# Mutating a minibinder against shikimate kinase

Target, shikimate kinase from Paenibacillus oryzisoli: MNIVLIGMSGAGKSTLGVLLAKALGMDFVDTDIVIQKREGKLLQEIIDHDGIERFLAIEESTVSELQLKDCVISTGGSVIYSDKAMNILQQHGQIIYLHVPYEEIQRRLINVTTRGIVIKKGNTLKDVYEERVPLYTKFSDITIDCSNKDIEQCISEMIKKVQGRH

Starting binder, 87 residues: MLTPEEVERRIKERFPDELKDYDVTATEDDGDITLTLTAPDGSSASISSFDFIPFFSSDDDELLDVMEAYIKSAIMIFSGDFPFFKN

This is the structural model for those sequences.
Amino acid sequence: MNIVLIGMSGAGKSTLGVLLAKALGMDFVDTDIVIQKREGKLLQEIIDHDGIERFLAIEESTVSELQLKDCVISTGGSVIYSDKAMNILQQHGQIIYLHVPYEEIQRRLINVTTRGIVIKKGNTLKDVYEERVPLYTKFSDITIDCSNKDIEQCISEMIKKVQGRH
Amino acid sequence: MLTPEEVERRIKERFPDELKDYDVTATEDDGDITLTLTAPDGSSASISSFDFIPFFSSDDDELLDVMEAYIKSAIMIFSGDFPFFKN
Repeated sequence: MNIVLIGMSGAGKSTLGVLLAKALGMDFVDTDIVIQKREGKLLQEIIDHDGIERFLAIEESTVSELQLKDCVISTGGSVIYSDKAMNILQQHGQIIYLHVPYEEIQRRLINVTTRGIVIKKGNTLKDVYEERVPLYTKFSDITIDCSNKDIEQCISEMIKKVQGRH
Repeated sequence: MLTPEEVERRIKERFPDELKDYDVTATEDDGDITLTLTAPDGSSASISSFDFIPFFSSDDDELLDVMEAYIKSAIMIFSGDFPFFKN
């Protein structure tokens, strides 16, 4: 059974994912690294040169083909645009949405239209946030907000929720 | 406060055997530190990491421990020792 982290770039998926994996004695995988290895290109190169639609197709293909067990999986912020990828992740694991209020995301993201956020031309970061939050919520099994908690509290809460404790 | 140079140095020191044939560089752009790993075959990945580097600005050792664990996973993926694809 995997544990899958979804959420906006800047939500802490990489940090909390690594620490959660360590706490549970599980492996950690970031799908963005898998994409870059598979494509032989940096994420930004894929987006800039091949375009957003091609990147989303690569992300869908990469995530849909993963055969991971007992891993904490950190995903890109746009993975929720693929029903196919999300259905496969849900079949093999629990989905944790790391929720962060927009104002905190904005403060964390300074001019980072290229740092793991797929933004269509003509949209703002707020437009992306408002579009994605319902999708993150739709696919998640667990929602956790760690914006005002220390890391130890966040990890403890994640473990309790995954194990079904309150 | 961690700089790109300090991050790069600490990661290379932590994984000297695993990264000896890699090109490891860290750059900064508008407060976001990006670590780029380039394997011997020329393939590369970047680790855009403001999600973890800015969070730990007050405790450099804890930040570096987290970064090291993340990088270890990235090295495993790039080494190809981990079968993770169907067919």

The site ran from target G12, S14 and T15 across the F28–D30 strand and the I33–R38 helix to E65–L68. The binder's helix 2 began near target T15, its helix 3 lay across target F28 and I33, and its tail reached target Q67 and L68.

All structures, and all gains, losses and ties in binding, were computed rather than measured. Each step was compared with the parent, the best design up to that point. Mutations always refer to the binder.

## Step 1: F50L and F78D

Following F50L and F78D, predicted binding was greatly reduced, and both were dropped. F50, in helix 2, had only grazed target R108, while F78, in helix 3, had rested against target I33 and K37. The variant could not be placed reliably, so its contacts were unknown. Aspartate may have been a poor substitute beside those nonpolar side-chain carbons, but neither mutation was isolated.

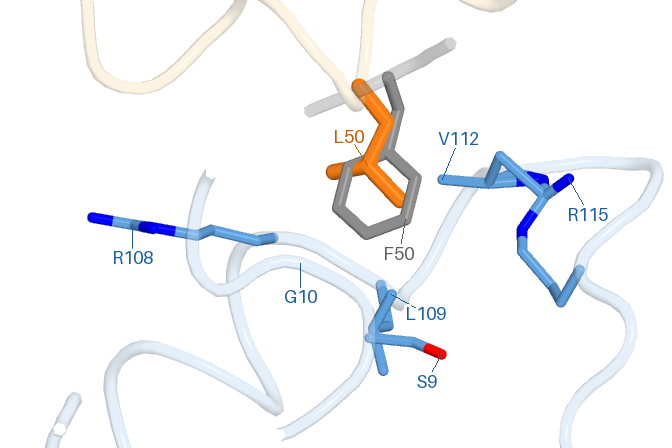
F50L near target R108, L109 and V112, with the old side chain gray, the new one orange and target residues blue. Here and below, any dashes link polar atoms that lie close in one sampled model; the text follows the consensus of the predictions, so the two can differ.

## Step 2: P54R and F84V

The P54R/F84V variant was predicted to be the stronger binder and became the parent. Position 54, in helix 2, made no lasting contact either way. In the tail, V84 kept the backbone hydrogen bond to target Q67 and the contact with L68, and added target V34 and L66. Binder F85 also gained target L66, while I77 lost target K37. The smaller valine plausibly seated the tail better, though P54R may have contributed.

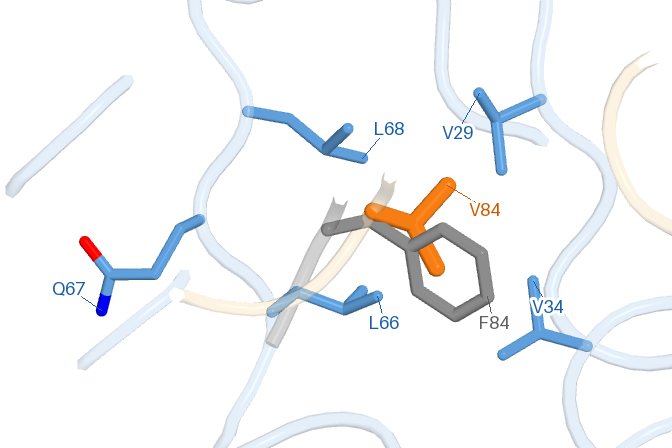
F84V among target V34, L66, Q67 and L68.

## Step 3: D30E and I77M

Evaluating D30E with I77M suggested poorer binding, and the parent stayed. The binder's loop residue E30 formed a salt bridge with target R115. In helix 3, M77 kept target I33 but traded V34 for V29. Branched isoleucine may have fitted this hydrophobic patch better than flexible methionine.

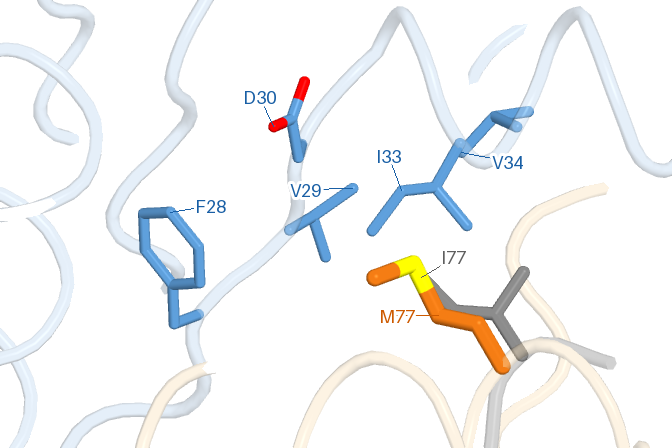
I77M beside target V29, I33 and V34.

## Step 4: S49A, S57A and E62D

With S49A, S57A and E62D in the binder, predicted affinity held, and none was kept. Positions 49 (helix 2) and 57 (a loop) had no consistent contact before or after. Shortening E62 in helix 3 removed only a marginal touch on target I151, so little of the interface was at stake.

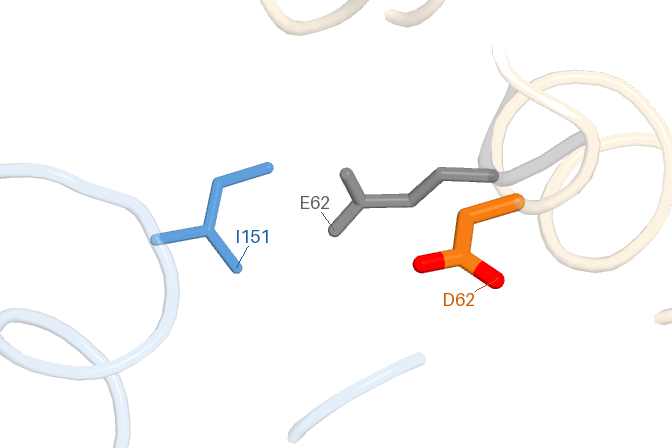
E62D near target I151.

## Step 5: F55Y and F82V

The modelled affinity of the F55Y/F82V variant seemed the same as the parent's, so it was set aside. In helix 2, F55 had lain against target R107 and R108; Y55 hydrogen-bonded to R108 and the target's A11 backbone. In the tail, F82 had covered target D27, V29, L68 and C71, whereas V82 scarcely reached V29. A gain and a loss may have cancelled.

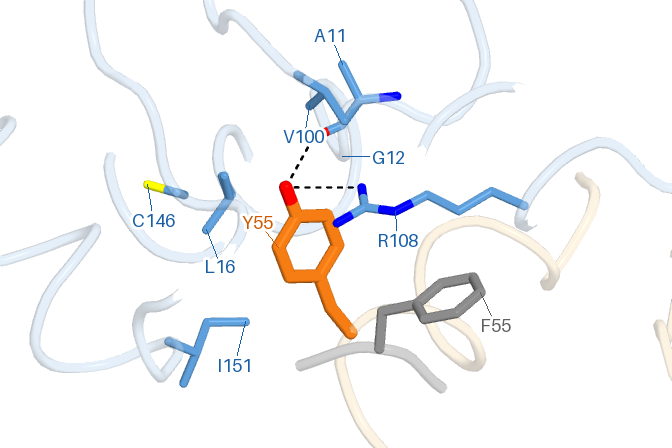
F55Y near target A11, G12 and R108.

## Step 6: D32E, F55Y and F78Q

After D32E, F55Y and F78Q, computed binding was essentially unaltered, and the parent remained. In strand 2, E32 lost the salt bridge D32 had made with target R115. Y55 hydrogen-bonded to the target's R108 backbone. Q78 kept the backbone hydrogen bond to target K37 but no longer nestled against it. Together these changes were tolerated.

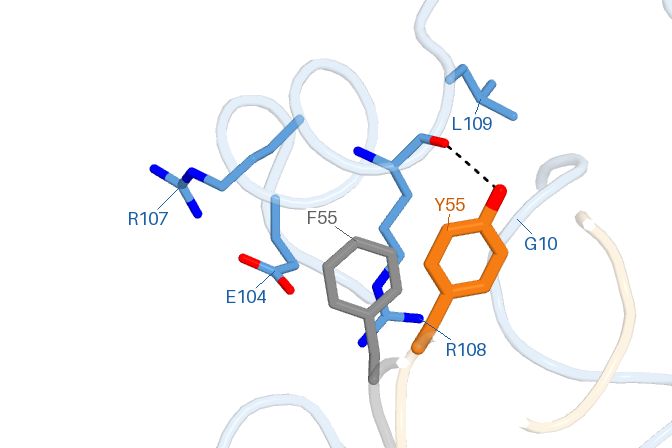
F55Y near target R107 and R108.

## Step 7: D29N, D30T and F55W

The D29N/D30T/F55W variant was predicted to bind neither more strongly nor more weakly, and was not kept. In strand 1, N29 lost aspartate's hydrogen bond to target N111, and T30 stayed peripheral. W55 still leaned on target R108 but lost R107, so the larger ring found no new partner.

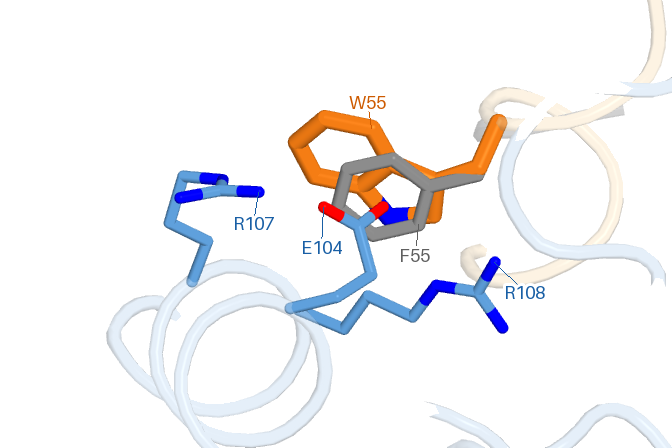
F55W near target R107 and R108.

## Step 8: D32N, S49T and F78L

Modelling D32N, S49T and F78L suggested better binding, and all three were carried forward. N32 exchanged the salt bridge with target R115 for contact with target V112, while T49 made no regular contact. L78 preserved both the packing and the backbone hydrogen bond at target K37, and binder T36 gained target L42. Leucine could plausibly cover lysine's aliphatic stem as well as a ring did, but credit could not be assigned.

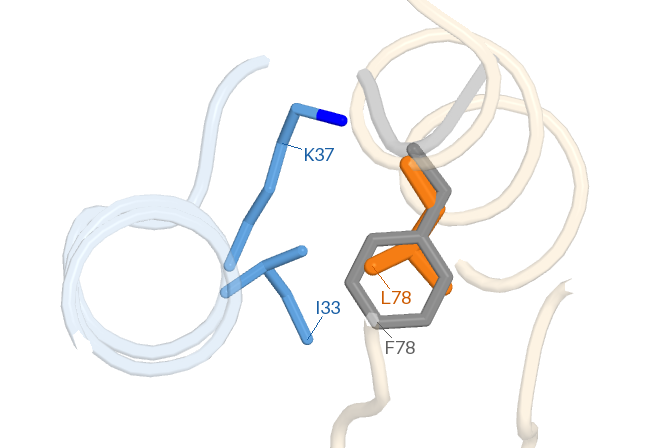
F78L beside target I33 and K37.

## Step 9: F50E and L78Y

When F50E and L78Y went in, predicted affinity fell, and both were discarded. F50 had no stable contact in this parent, and E50 only brushed target R108 and L109. Y78 touched target I33 and K37 and hydrogen-bonded to the K37 backbone. However, binder T36 lost target L42 and A45 lost target I33. The bulkier residue may have displaced those strands, or the new charge may have been costly.

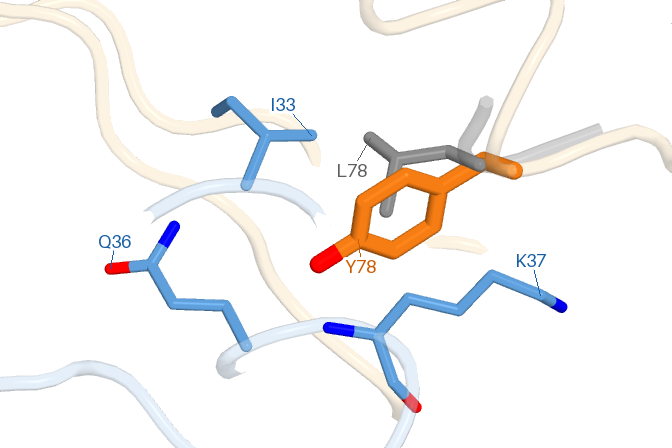
L78Y near target I33, Q36 and K37.

## Step 10: A69Y and I77M

Predicted affinity appeared lower for the A69Y/I77M variant, which was not adopted. In helix 3, A69 had hardly reached target V18, whereas Y69 lay against target V18 and K22. M77 again lost target V34. That both I77M variants lost this contact and fared worse pointed toward isoleucine, although methionine was never tested alone.

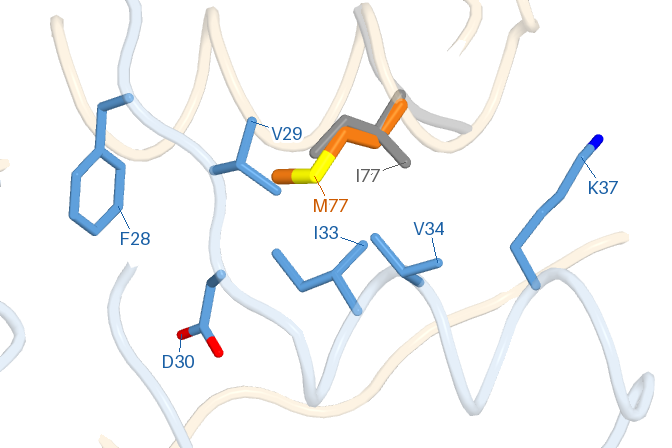
I77M near target V29, I33 and V34.

## Step 11: S43H and D51N

Following S43H and D51N, predicted binding was about unchanged, and the parent stood. In strand 3, H43 turned a faint contact with target K37 into packing and a hydrogen bond to its backbone. In helix 2, N51 lost the hydrogen bond to target T15 and met target V112, as did binder F52 and F55. The helix apparently shifted without net benefit.

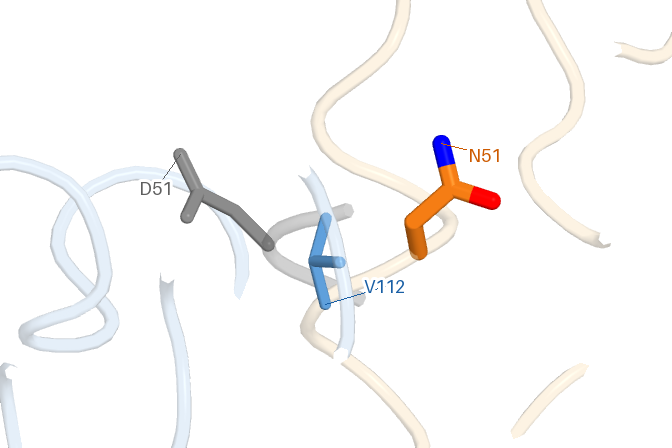
D51N near target V112, with the old binder laid onto the new pose.

## Step 12: F55Y and F85W

The F55Y/F85W variant came out level with the parent in predicted strength and was left behind. Y55 added target L16 and I151 to R108. In the tail, W85 kept target V34 and R38 and gained K37, but lost T62, E65 and L66. Binder D41 formed a salt bridge with target K37. Contacts seemed to be redistributed rather than improved.

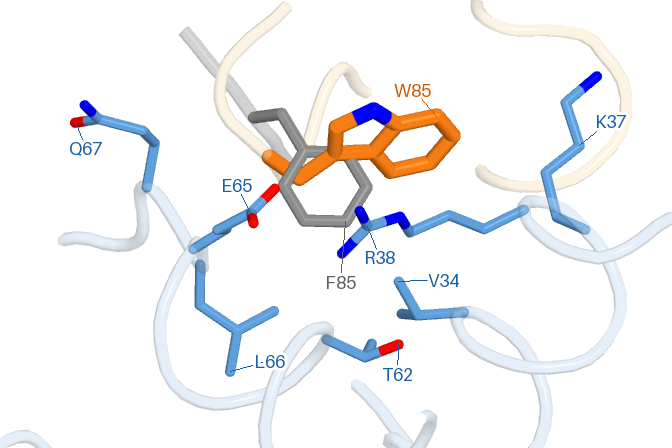
F85W among target V34, K37, R38, T62, E65 and L66.

## Step 13: I47M and F55H

Assessing I47M with F55H suggested unchanged binding, so neither was retained. M47, in strand 3, met target I33 as isoleucine had. H55 lay against target R108 like phenylalanine, consistent with a position that accepted various aromatic rings.

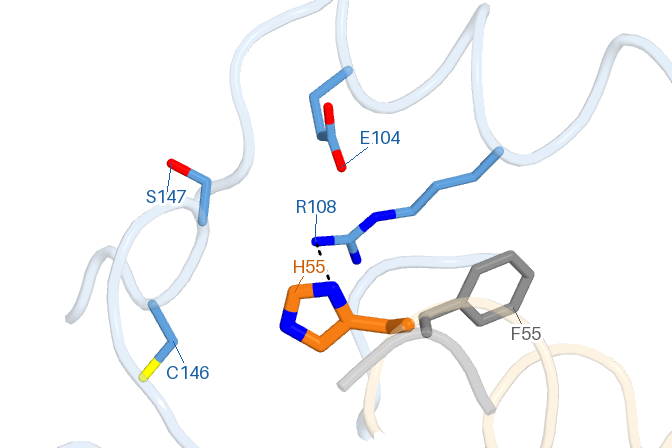
F55H near target R108.

## Step 14: F85M and K86R

With F85M and K86R in the tail, expected affinity held, and the parent was kept. M85 reproduced phenylalanine's contacts with target V34, R38, T62, E65 and L66, suggesting that an aromatic ring was unnecessary. R86 kept target Q67 and added hydrogen bonds to the target's S64 and E65 backbone. Losses elsewhere, including binder V84 against target L66, may have offset this.

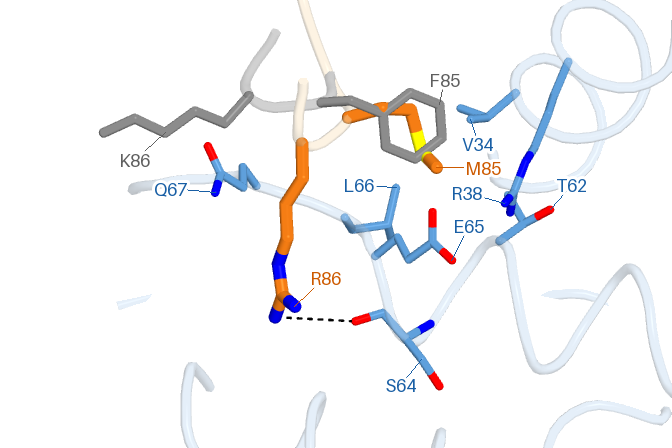
F85M and K86R near target V34, R38 and S64–Q67.

## Step 15: R54N and E68F

The modelled affinity of the R54N/E68F variant appeared higher, and it became the parent. Unlike R54, N54 settled against target R108. Position 68, in helix 3, had no persistent contact either way. Binder F52 gained target S14 and T15, and F55 gained target G12. Removing a positive charge near the target's arginine may have helped helix 2 settle, though an indirect effect of F68 remained possible.

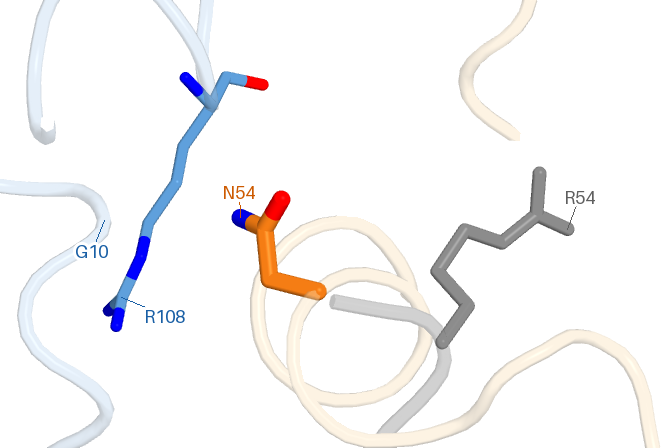
R54N near target G10 and R108, with the old binder laid onto the new pose.

## Step 16: D30M and A74L

After D30M and A74L, predicted binding was reduced, and both were dropped. M30 stayed peripheral, just skimming target T114. In helix 3, L74 touched target I33 as alanine had, but binder I47 lost I33, S46 lost its hydrogen bond to target Q36, and Y70 lost target V18. The larger side chain may have wedged the surfaces apart.

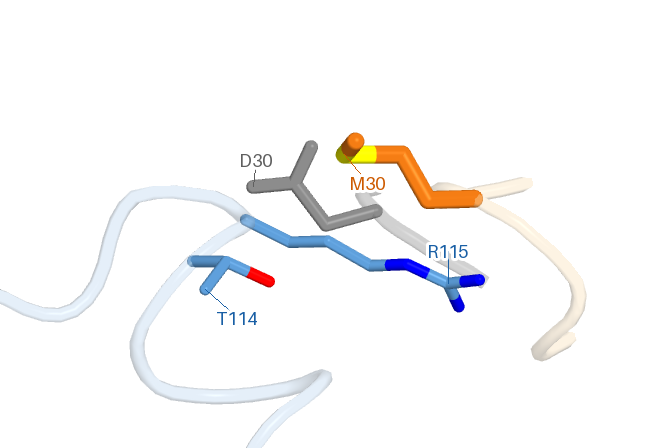
D30M near target T114 and R115.

## Step 17: N54Q, S73I and L78A

The N54Q/S73I/L78A variant was predicted to be a much weaker binder and was abandoned. No dependable complex emerged, so only the old contacts offered clues. N54 had touched target R108, and L78 had covered target K37. S73, in helix 3, had hydrogen-bonded to the target's F28 backbone. Isoleucine lacks that hydroxyl and adds bulk, while alanine offers little cover, so either could have hurt.

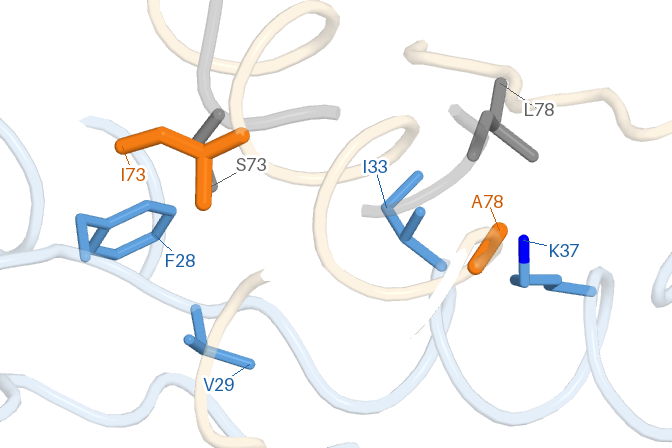
S73I and L78A near target F28, I33 and K37, with the variant laid onto the parent's pose.

## Step 18: N32D and Y70F

Modelling N32D with Y70F suggested unchanged binding, and the parent stayed. D32 restored the salt bridge with target R115 and touched target V112. In helix 3, F70 lost the hydrogen bond to target D30 but kept the packing against target S14, V18, F28, D30 and I33. Either the hydroxyl mattered little or the salt bridge compensated.

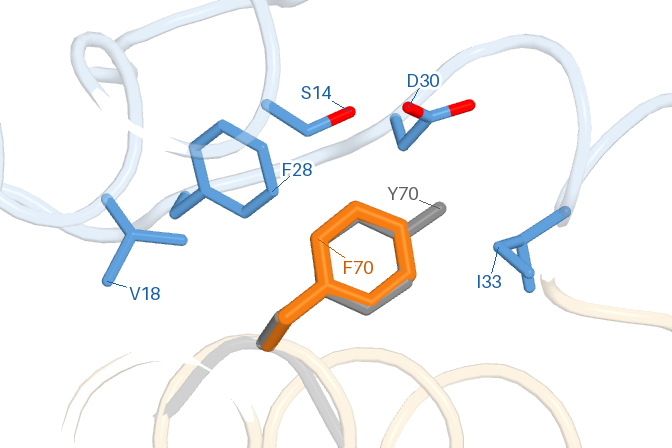
Y70F among target S14, V18, F28, D30 and I33.

## The final design

The best design came from step 15: MLTPEEVERRIKERFPDELKDYDVTATEDDGNITLTLTAPDGSSASISTFDFINFFSSDDDELLDVMFAYIKSAIMILSGDFPVFKN

It differed from the start by D32N, S49T, P54N, E68F, F78L and F84V. Its predicted binding was far better, and its interface was modelled with confidence.

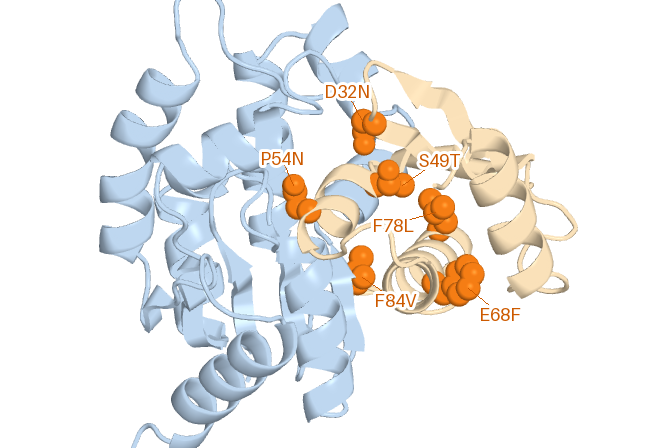
The final complex, with the target pale blue, the binder pale orange and side chains that differ from the start as orange spheres.

## What the predictions favored

Helix 3 carried the centre of the interface. The predictions favored an aromatic ring at binder position 70 over target V18 and F28, serine at 73 for the F28 backbone, and small alanine at 74 against target I33. They also favored isoleucine at 77 against target V34 and leucine at 78 along target K37.

In the tail, the favored arrangement had F82 over target V29 and L68, compact V84 near target L66, and a sizeable hydrophobic residue at 85. In helix 2, it had F50 and neutral N54 near target R108, D51 hydrogen-bonding around target G12–T15, and an aromatic residue at 55, where the choice of ring made little apparent difference.

The predictions argued against methionine at 77, added bulk at 73 or 74, replacing F50, and aspartate, alanine or tyrosine at 78. Each of these came paired with other mutations, so the warnings remained inferences. Extra salt bridges and hydrogen bonds at the rim did not reliably raise predicted affinity, and the favored designs kept the central hydrophobic packing largely intact.